# Side-chain swaps in a minibinder against a ferritin-like protein

The surface covered by the binder was a mostly helical face of a ferritin-like domain-containing protein from Myxococcia, where arginines and aspartates lay among nonpolar side chains. The 81-residue minibinder met it mainly through its third and fourth helices.

Target sequence: MTASHAVREEWRARIAAEYTSAAVTQHLVLWLIQAGAPPDLIEAGLAIVADELVHSRMSHEVYVAAGGTQPPSIDRDQLGLSRRSEQLELDILRVAVRVFCLGETVAVPLFSHLRADCTEPIAREALDRILRDEVRHRDFGWDLLDWLLSTPLADEVPAIVATALPQMFAELEATYGKENEVVASDGGQIAPADRAWGLAAPRDYAEILARTFEKDYRPRFAARDIALPIP

Starting binder: SELAELLALMSDDLARIFRDLIRRAVAPAASGDPDGVEEDVDIDVETVALAKRVGARNGLDPQAVNYRMKRVTKQVVEALV

Backbone model:
């Protein structure tokens, strides 16, 4: 009943990813307070920090159940955010778009897919909780963008985002898209036992990202008059 | 209430659309179905579009109207779910 090495490595990576997300979001919450963001956005951000810590703990429990014995590998230098602009609100915008509008939006269908064929009870319980929370984390991203669009920066935001999106999408595609599919030795293959533990083939990620671009990103950015790169 | 203030900015047709958007937002939250991604996108896009109409009719900034509408919708969802 021992899970594969791939299962252990994936769930180990999820521990660190969720822990890092908690730190990044906590740092963003400080920026939101400093920028005078609405209290309900600050409260939503704090709730996300708590959610991410729960996700990290549950991922660790799955890792141990899969036979994992190694501590998670956490890069201290990734446990926060760095200022890049003289104006704080532009740094908030960059994180809101990259991490939440882009990263959390595609995470919803990704976790839905991971959960669909997951039959290992401890892994399925973790994916159920993560998926439920990711819907709110996605909404937080679009709420942050809309808040910034409602401030005096509104005239600058669409052009700034449109300029940044090509590279941000290229990074998503490099992580989940066509490039990973070409590099993987077995392409779209994954053992049924690994799917039972909540894994998916790289091809599945690429297909979900492409669909999310057309069905989610494109209409949402278009509604806000933010130009998208041509695929 | 903030809902009443927003509805006062709307014609009867726009108010009906806004109430429908709220109702559609409540239903997925109550069911707990995480697979309603396309409906969520439609709600988001339609809310932005409605805010443009309300803003134009009242000489208000449509992005500010949109943010107010999203806040009210979340408040209603939280109260009912």
């Amino acid at each position: 009943m021992t899970a594969s090495h791939a299962v252990r490595e994936e769930w180990r990576a999820r521990i660190a990813a969720e822990y890092t997300s908690a730190a990044v979001t906590q740092h963003l919450v400080l920026w939101l307070i400093q920028a005078g963001a609405p209290p309900d956005l600050i409260e939503a951000g704090l709730a996300i920090v708590a959610d991410e810590l729960v996700h990290s703990r549950m991922s660790h429990e799955v890792y141990v159940a899969a036979g994992g014995t190694q501590p998670p590998s956490i890069d201290r230098d990734q446990l926060g955010l760095s200022r890049r602009s003289e104006q704080l609100e532009l740094d908030i915008l960059r994180v809101a778009v990259r991490v939440f509008c882009l990263g959390e939006t595609v995470a919803v269908p990704l976790f839905s897919h991971l959960r669909a064929d997951c039959t290992e009870p401890i892994a399925r319980e973790a994916l159920d909780r993560i998926l439920r929370d990711e819907v709110r984390h996605r909404d937080f991203g679009w709420d942050l963008l809309d808040w910034l669009l409602s401030t005096p920066l509104a005239d600058e935001v669409p052009a700034i985002v449109a300029t940044a999106l090509p590279q941000m999408f290229a990074e998503l595609e490099a992580t989940y898209g066509k490039e990973n599919e070409v590099v993987a030795s077995d392409g779209g293959q994954i053992a049924p036992a690994d799917r039972a533990w909540g894994l998916a083939a790289p091809r599945d990620y690429a297909e979900i990202l492409a669909r999310t671009f057309e069905k989610d990103y494109r209409p949402r950015f278009a509604a806000r008059d933010i130009a998208l790169p041509i695929p | 209430s903030e809902l009443a203030e927003l509805l006062a900015l709307m014609s009867d047709d726009l108010a009906r659309i806004f109430r429908d958007l709220i109702r559609r937002a409540v239903a997925p939250a109550a069911s707990g179905d995480p697979d309603g991604v396309e409906e969520d996108v439609d709600i988001d896009v339609e809310t932005v579009a409605l805010a443009k109409r309300v803003g134009a009719r009242n000489g208000l900034d449509p992005q500010a109207v949109n943010y107010r509408m999203k806040r009210v919708t979340k408040q209603v969802v939280e109260a009912l779910v």

All structures and outcomes here were computed from predicted complexes, and none was measured. Each design made one swap in the baseline, the best binder up to that point, beginning with the starting sequence.

## 1. Asp40 to Ala

The model said that swapping binder Asp40 to Ala greatly weakened the interface. In the baseline, this helix 3 aspartate lay against target Arg138 and formed a salt bridge with it. Alanine has neither the charge nor the reach to do so, which may explain why the variant had no reliable placement on the target. Asp40 stayed.

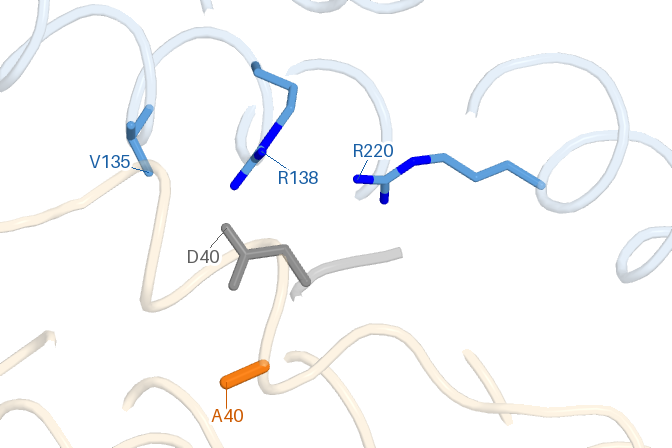
Asp40 to Ala, overlaid on the baseline pose, with the old side chain gray, the new one orange, and target Val135, Arg138 and Arg220 blue. Only one of the repeated predictions is pictured each time, with dashes for its possible hydrogen bonds; the discussion ignores those that don't recur across predictions.

## 2. Asp44 to Gln

Predicted binding after swapping Asp44 to Gln was far worse than the baseline's. Also on helix 3, Asp44 had formed salt bridges with target Arg220 and Arg224, despite sitting near target Asp146. Glutamine hydrogen-bonded to both arginines instead, and binder Val41 lost its contact with Arg220. Neutral hydrogen bonds were apparently a poor substitute for charge pairing, and the swap was dropped.

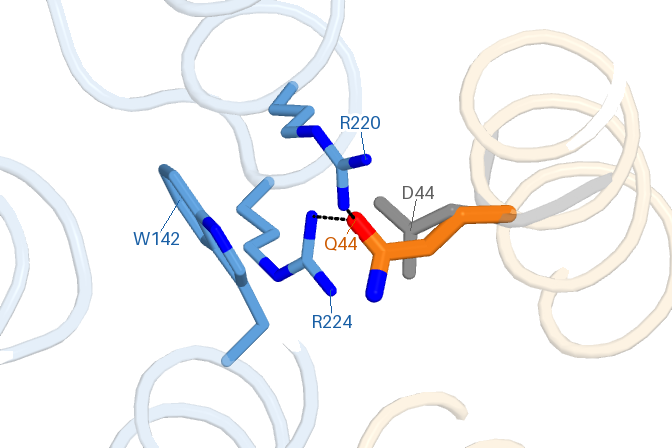
Asp44 to Gln, with target Trp142, Arg220 and Arg224.

## 3. Val45 to Met

Where Val45 was swapped to Met, computed affinity fell sharply. Valine on helix 3 had rested against target Pro219 and Ala223, and methionine touched the same residues, so the contacts did not explain the loss. A long, flexible side chain may cost more to hold in place than a compact one. Valine was retained.

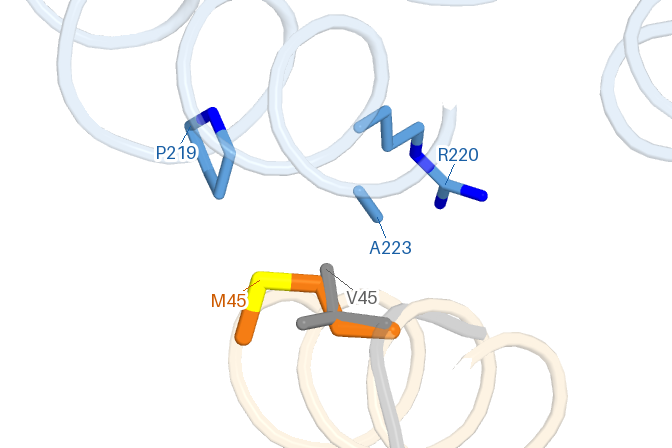
Val45 to Met, with target Pro219, Arg220 and Ala223.

## 4. Asp44 to Tyr

In the modelled complex, the Asp44 to Tyr variant bound far less favorably than the baseline. No dependable pose emerged, leaving the tyrosine's contacts unknown. Its bulky, neutral ring could not replace the salt bridges to target Arg220 and Arg224, a likely reason for the decline. The baseline stood.

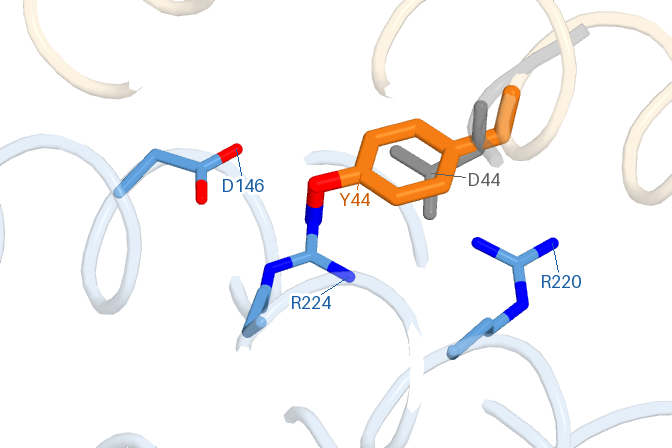
Asp44 to Tyr, with target Asp146, Arg220 and Arg224.

## 5. Asp44 to Arg

Built into the baseline, the Asp44 to Arg swap was predicted to loosen binding severely. The binder's position on the target became uncertain. A positive side chain might in principle suit target Asp146, but trading attraction to target Arg220 and Arg224 for repulsion probably outweighed that. The swap was set aside.

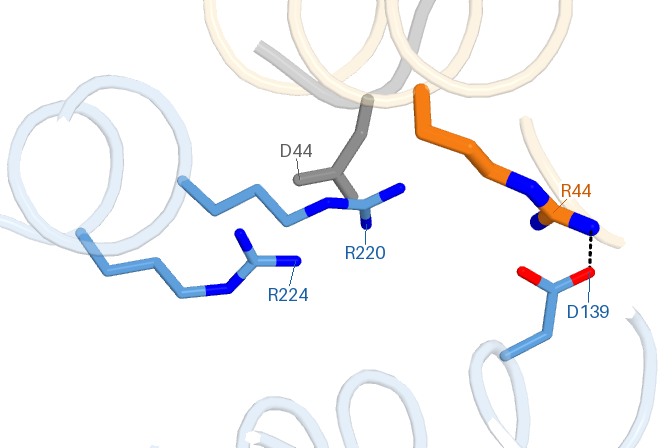
Asp44 to Arg, with target Asp139, Arg220 and Arg224.

## 6. Asp44 to Glu

According to the model, swapping Asp44 to Glu left the interface about as strong as before. Glutamate kept the salt bridges to target Arg220 and Arg224 and lay against both. Binder Glu38 lost its salt bridge to target Arg211, and binder Val41 its contact with Arg220, at no evident net cost. Beside the glutamine, tyrosine and arginine variants, this suggested that negative charge mattered more here than exact length. With no gain, Asp44 remained.

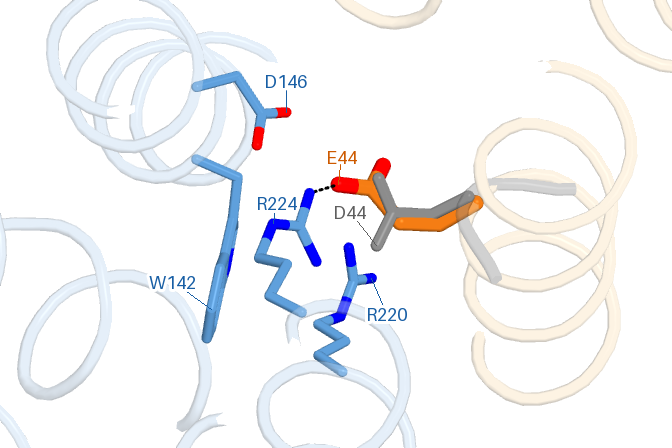
Asp44 to Glu, with target Trp142, Asp146, Arg220 and Arg224.

## 7. Val45 to Gln

Computed binding after swapping Val45 to Gln was worse than the baseline's. Glutamine still met target Pro219 but no longer Ala223. Binder Glu38 and Val41 also parted from target Arg211 and Arg220, respectively. Together with the methionine result, this hinted that the nonpolar patch preferred a short, hydrophobic partner. The baseline kept its valine.

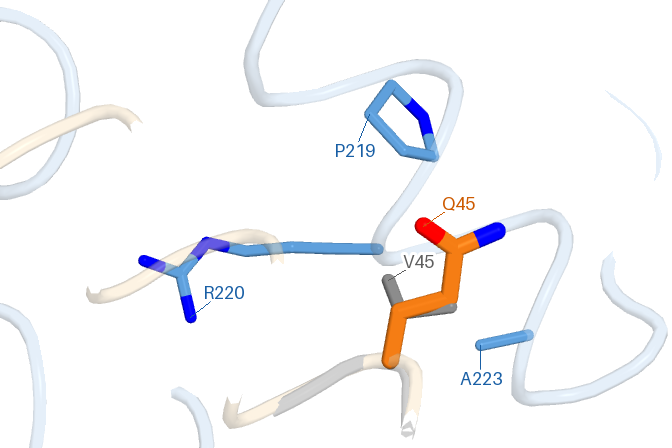
Val45 to Gln, with target Pro219, Arg220 and Ala223.

## 8. Gly36 to Gln

Where Gly36 was swapped to Gln, predicted affinity climbed steeply. Neither residue made a persistent contact with the target, so direct interactions offered no explanation. Position 36 lay in helix 3, and glycine's flexible backbone tends to destabilize helices. Glutamine may have steadied the helix that presented binder Asp40, Val41 and Asp44. This design became the baseline.

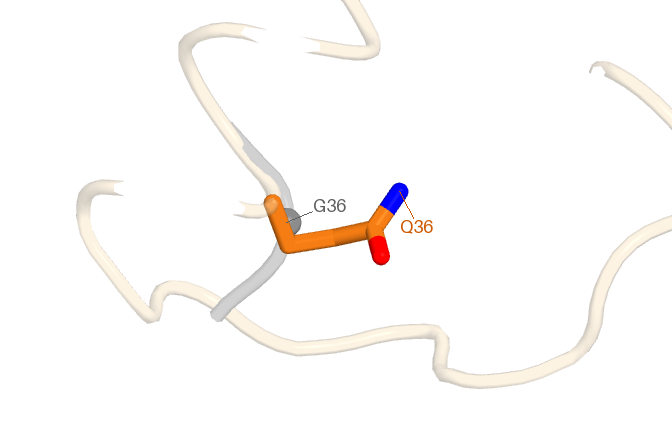
Gly36 to Gln, with no target residue near enough to be drawn.

## 9. Lys70 to His

In the computed complex, the Lys70 to His variant bound much less favorably than the new baseline. From helix 4, Lys70 had formed salt bridges with target Asp143 and Asp146, although it was close to target Arg224. The variant could not be placed with confidence. Histidine is shorter and mostly uncharged at neutral pH, so it probably served those aspartates poorly. Lys70 was kept.

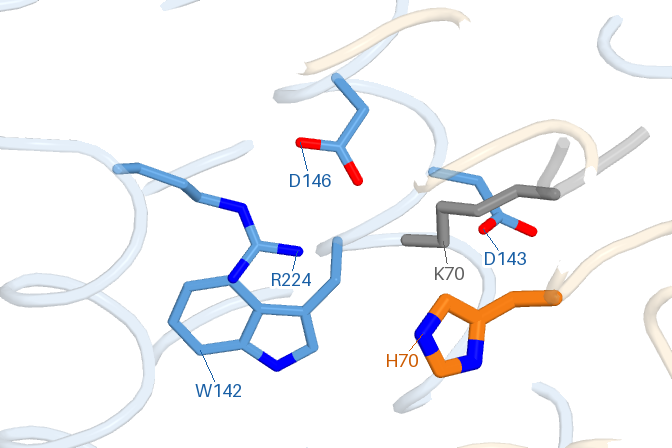
Lys70 to His, overlaid on the baseline pose, with target Trp142, Asp143, Asp146 and Arg224.

## 10. Tyr67 to Lys

Introduced into the baseline, the Tyr67 to Lys swap loosened predicted binding. The helix 4 tyrosine had spread across target Pro38, Asp146 and Trp147, whereas lysine retained only Pro38. A new contact between binder Gln63 and target Ser150 did not make up the difference. The broad ring seemed to cover this surface better than a slender, charged chain, and it stayed.

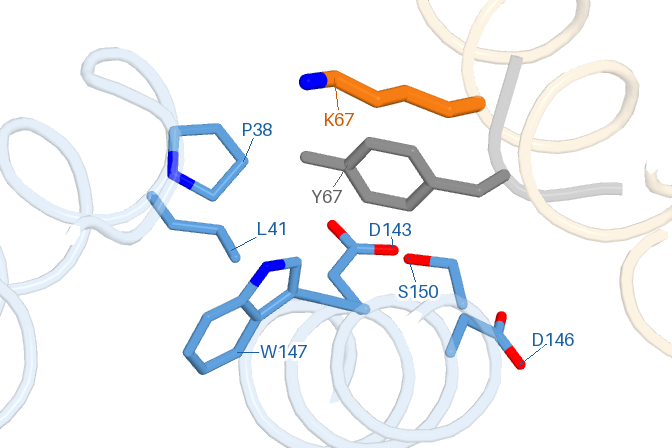
Tyr67 to Lys, with target residues including Pro38, Asp146, Trp147 and Ser150.

## 11. Gln63 to Arg

The model indicated that swapping Gln63 to Arg strengthened the interface. Glutamine on helix 4 had leaned on target Leu149. Arginine kept that contact, reached target Ala154 and hydrogen-bonded to its backbone, and formed a salt bridge with target Asp155. Binder Tyr67 also gained contact with target Ser150. Arginine plausibly suited the site because its long stem could cover nonpolar surface while its charged tip reached polar partners. The new baseline carried both Gln36 and Arg63.

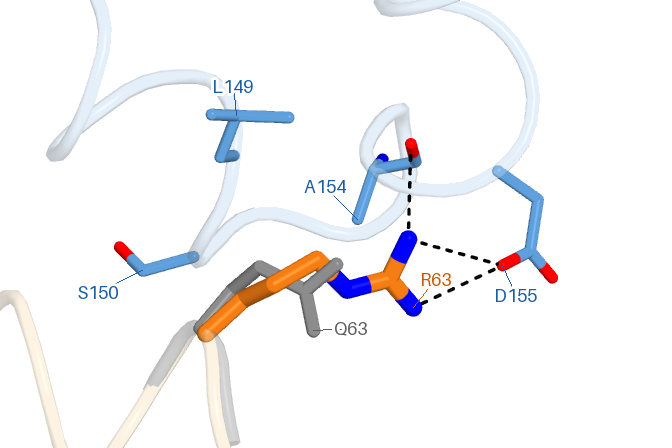
Gln63 to Arg, with target Leu149, Ser150, Ala154 and Asp155.

## 12. Val41 to Glu

Modelled binding after swapping Val41 to Glu was far poorer than the baseline's. The helix 3 valine had nestled against target Asp216, Pro219 and Arg220, but glutamate found no lasting partner. Binder Gly32 lost its backbone hydrogen bond to target Ser112, and binder Asp40 and Val45 lost their packing against target Arg138 and Ala223.

Meanwhile, binder Pro34, Asp35 and Val37 picked up target Asp128, Arg115 and Leu131, respectively. The pattern suggested that the binder had shifted, perhaps to avoid burying a negative charge beside Asp216. The swap was not carried forward.

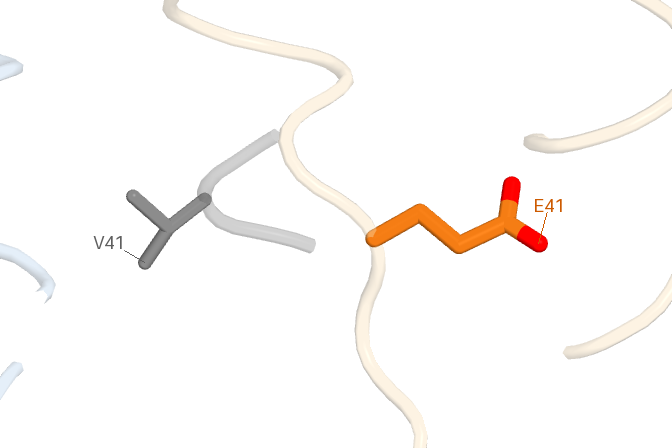
Val41 to Glu, with the old binder overlaid on the new pose and no target residue near enough to be drawn.

## 13. Asp44 to Tyr

In the predicted complex, the Asp44 to Tyr variant, now carrying Gln36 and Arg63, bound far less favorably than the baseline. As in design 4, the swap removed the charge that paired with target Arg220 and Arg224, and no trustworthy pose resulted. The gains elsewhere apparently could not compensate, so Asp44 stayed.

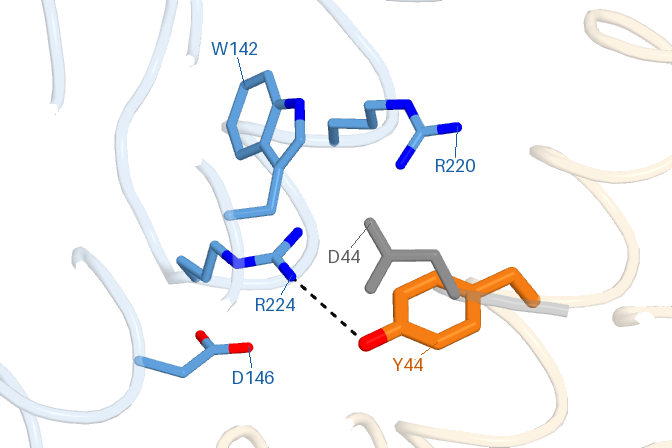
Asp44 to Tyr, with target Trp142, Asp146, Arg220 and Arg224.

## 14. Lys74 to Arg

Engineered into the baseline, the Lys74 to Arg swap roughly preserved predicted binding. Lysine on helix 4 had paired with target Asp143. Arginine kept that salt bridge and added one to the target's own Asp40, while binder Gly32 lost its backbone hydrogen bond to target Ser112. The changes may have offset each other, or the added bridge may have been worth little. Lys74 remained.

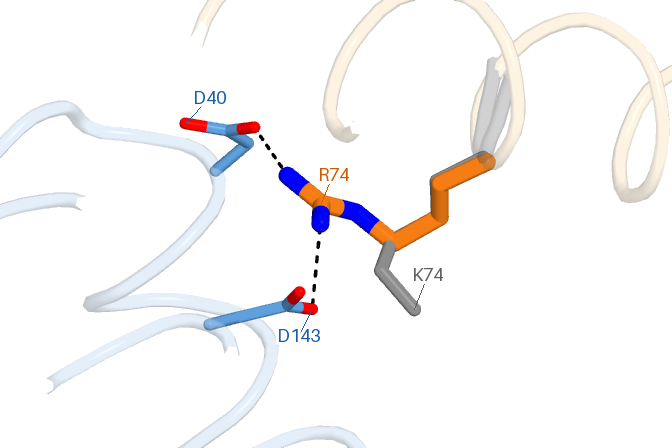
Lys74 to Arg, with target Asp40 and Asp143.

## 15. Val37 to Thr

The model said that swapping Val37 to Thr left the strength of the interface essentially intact. This helix 3 valine had only grazed target Val108 and Asp216, and threonine brushed the same residues plus target Arg138. The two side chains are similar in shape, and such light contact probably made the added hydroxyl easy to tolerate. The baseline was unchanged.

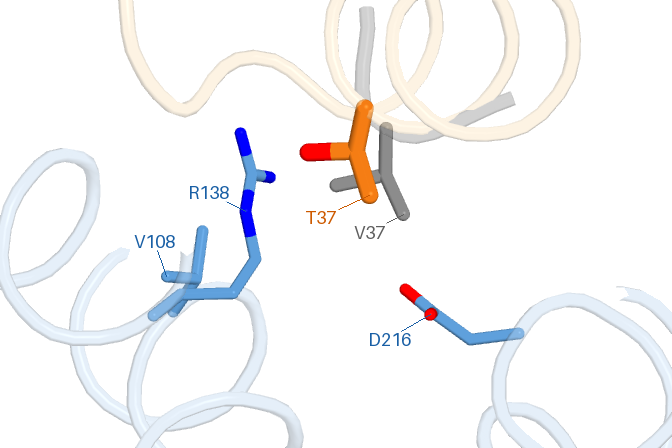
Val37 to Thr, with target Val108, Arg138 and Asp216.

## 16. Ala30 to Arg

Expected binding after swapping Ala30 to Arg was on par with the baseline's. Alanine, in a binder loop, had rested on target Val135, whereas arginine held no consistent contact. That small contact seemed to contribute little, and the loop may have let arginine point into solvent. Ala30 was retained.

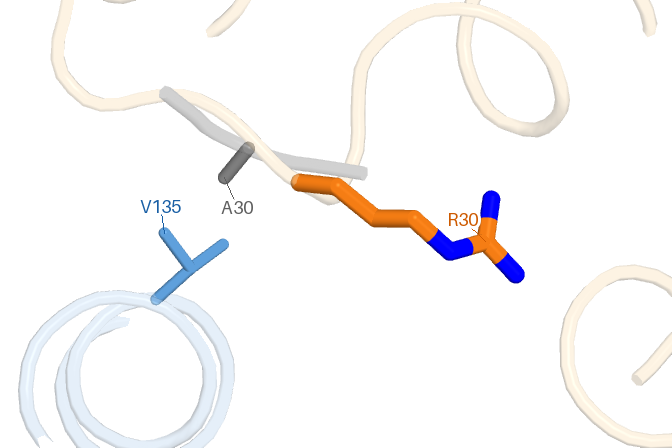
Ala30 to Arg, with target Val135.

## The best design

Design 11 ranked highest, combining Gly36 to Gln with Gln63 to Arg. Its interface was modelled with confidence, and its predicted binding was far better than the starting binder's.

Final binder: SELAELLALMSDDLARIFRDLIRRAVAPAASGDPDQVEEDVDIDVETVALAKRVGARNGLDPRAVNYRMKRVTKQVVEALV

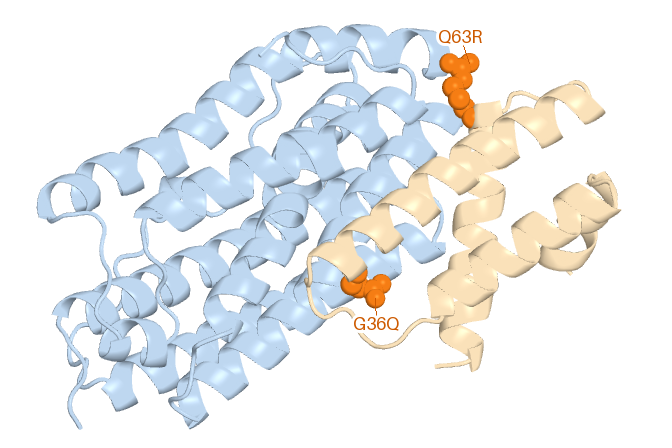
The whole final complex, with the target pale blue, the binder pale orange, and the swapped side chains Gln36 and Arg63 as orange spheres.

## What this target wants from a binder

On binder helix 3, the predictions favored acids facing the target's arginines: Asp40 against Arg138, and Asp or Glu at 44 against Arg220 and Arg224. They also favored compact, nonpolar valines at 41 and 45, around target Pro219. Glutamine was much preferred to glycine at 36, possibly for helix stability.

On helix 4, they favored long, positive side chains facing the target's aspartates: Arg63 for Asp155, Lys70 for Asp146, and Lys or Arg at 74 for Asp143. Among these, the binder's aromatic Tyr67 covered target Pro38 and Trp147. Binder positions 30 and 37 each tolerated the one swap tried.

The predictions argued against removing the binder's charge at 40, 44 or 70, reversing it at 44, placing an acid at 41, lengthening the side chain at 45, or trading the ring at 67 for lysine.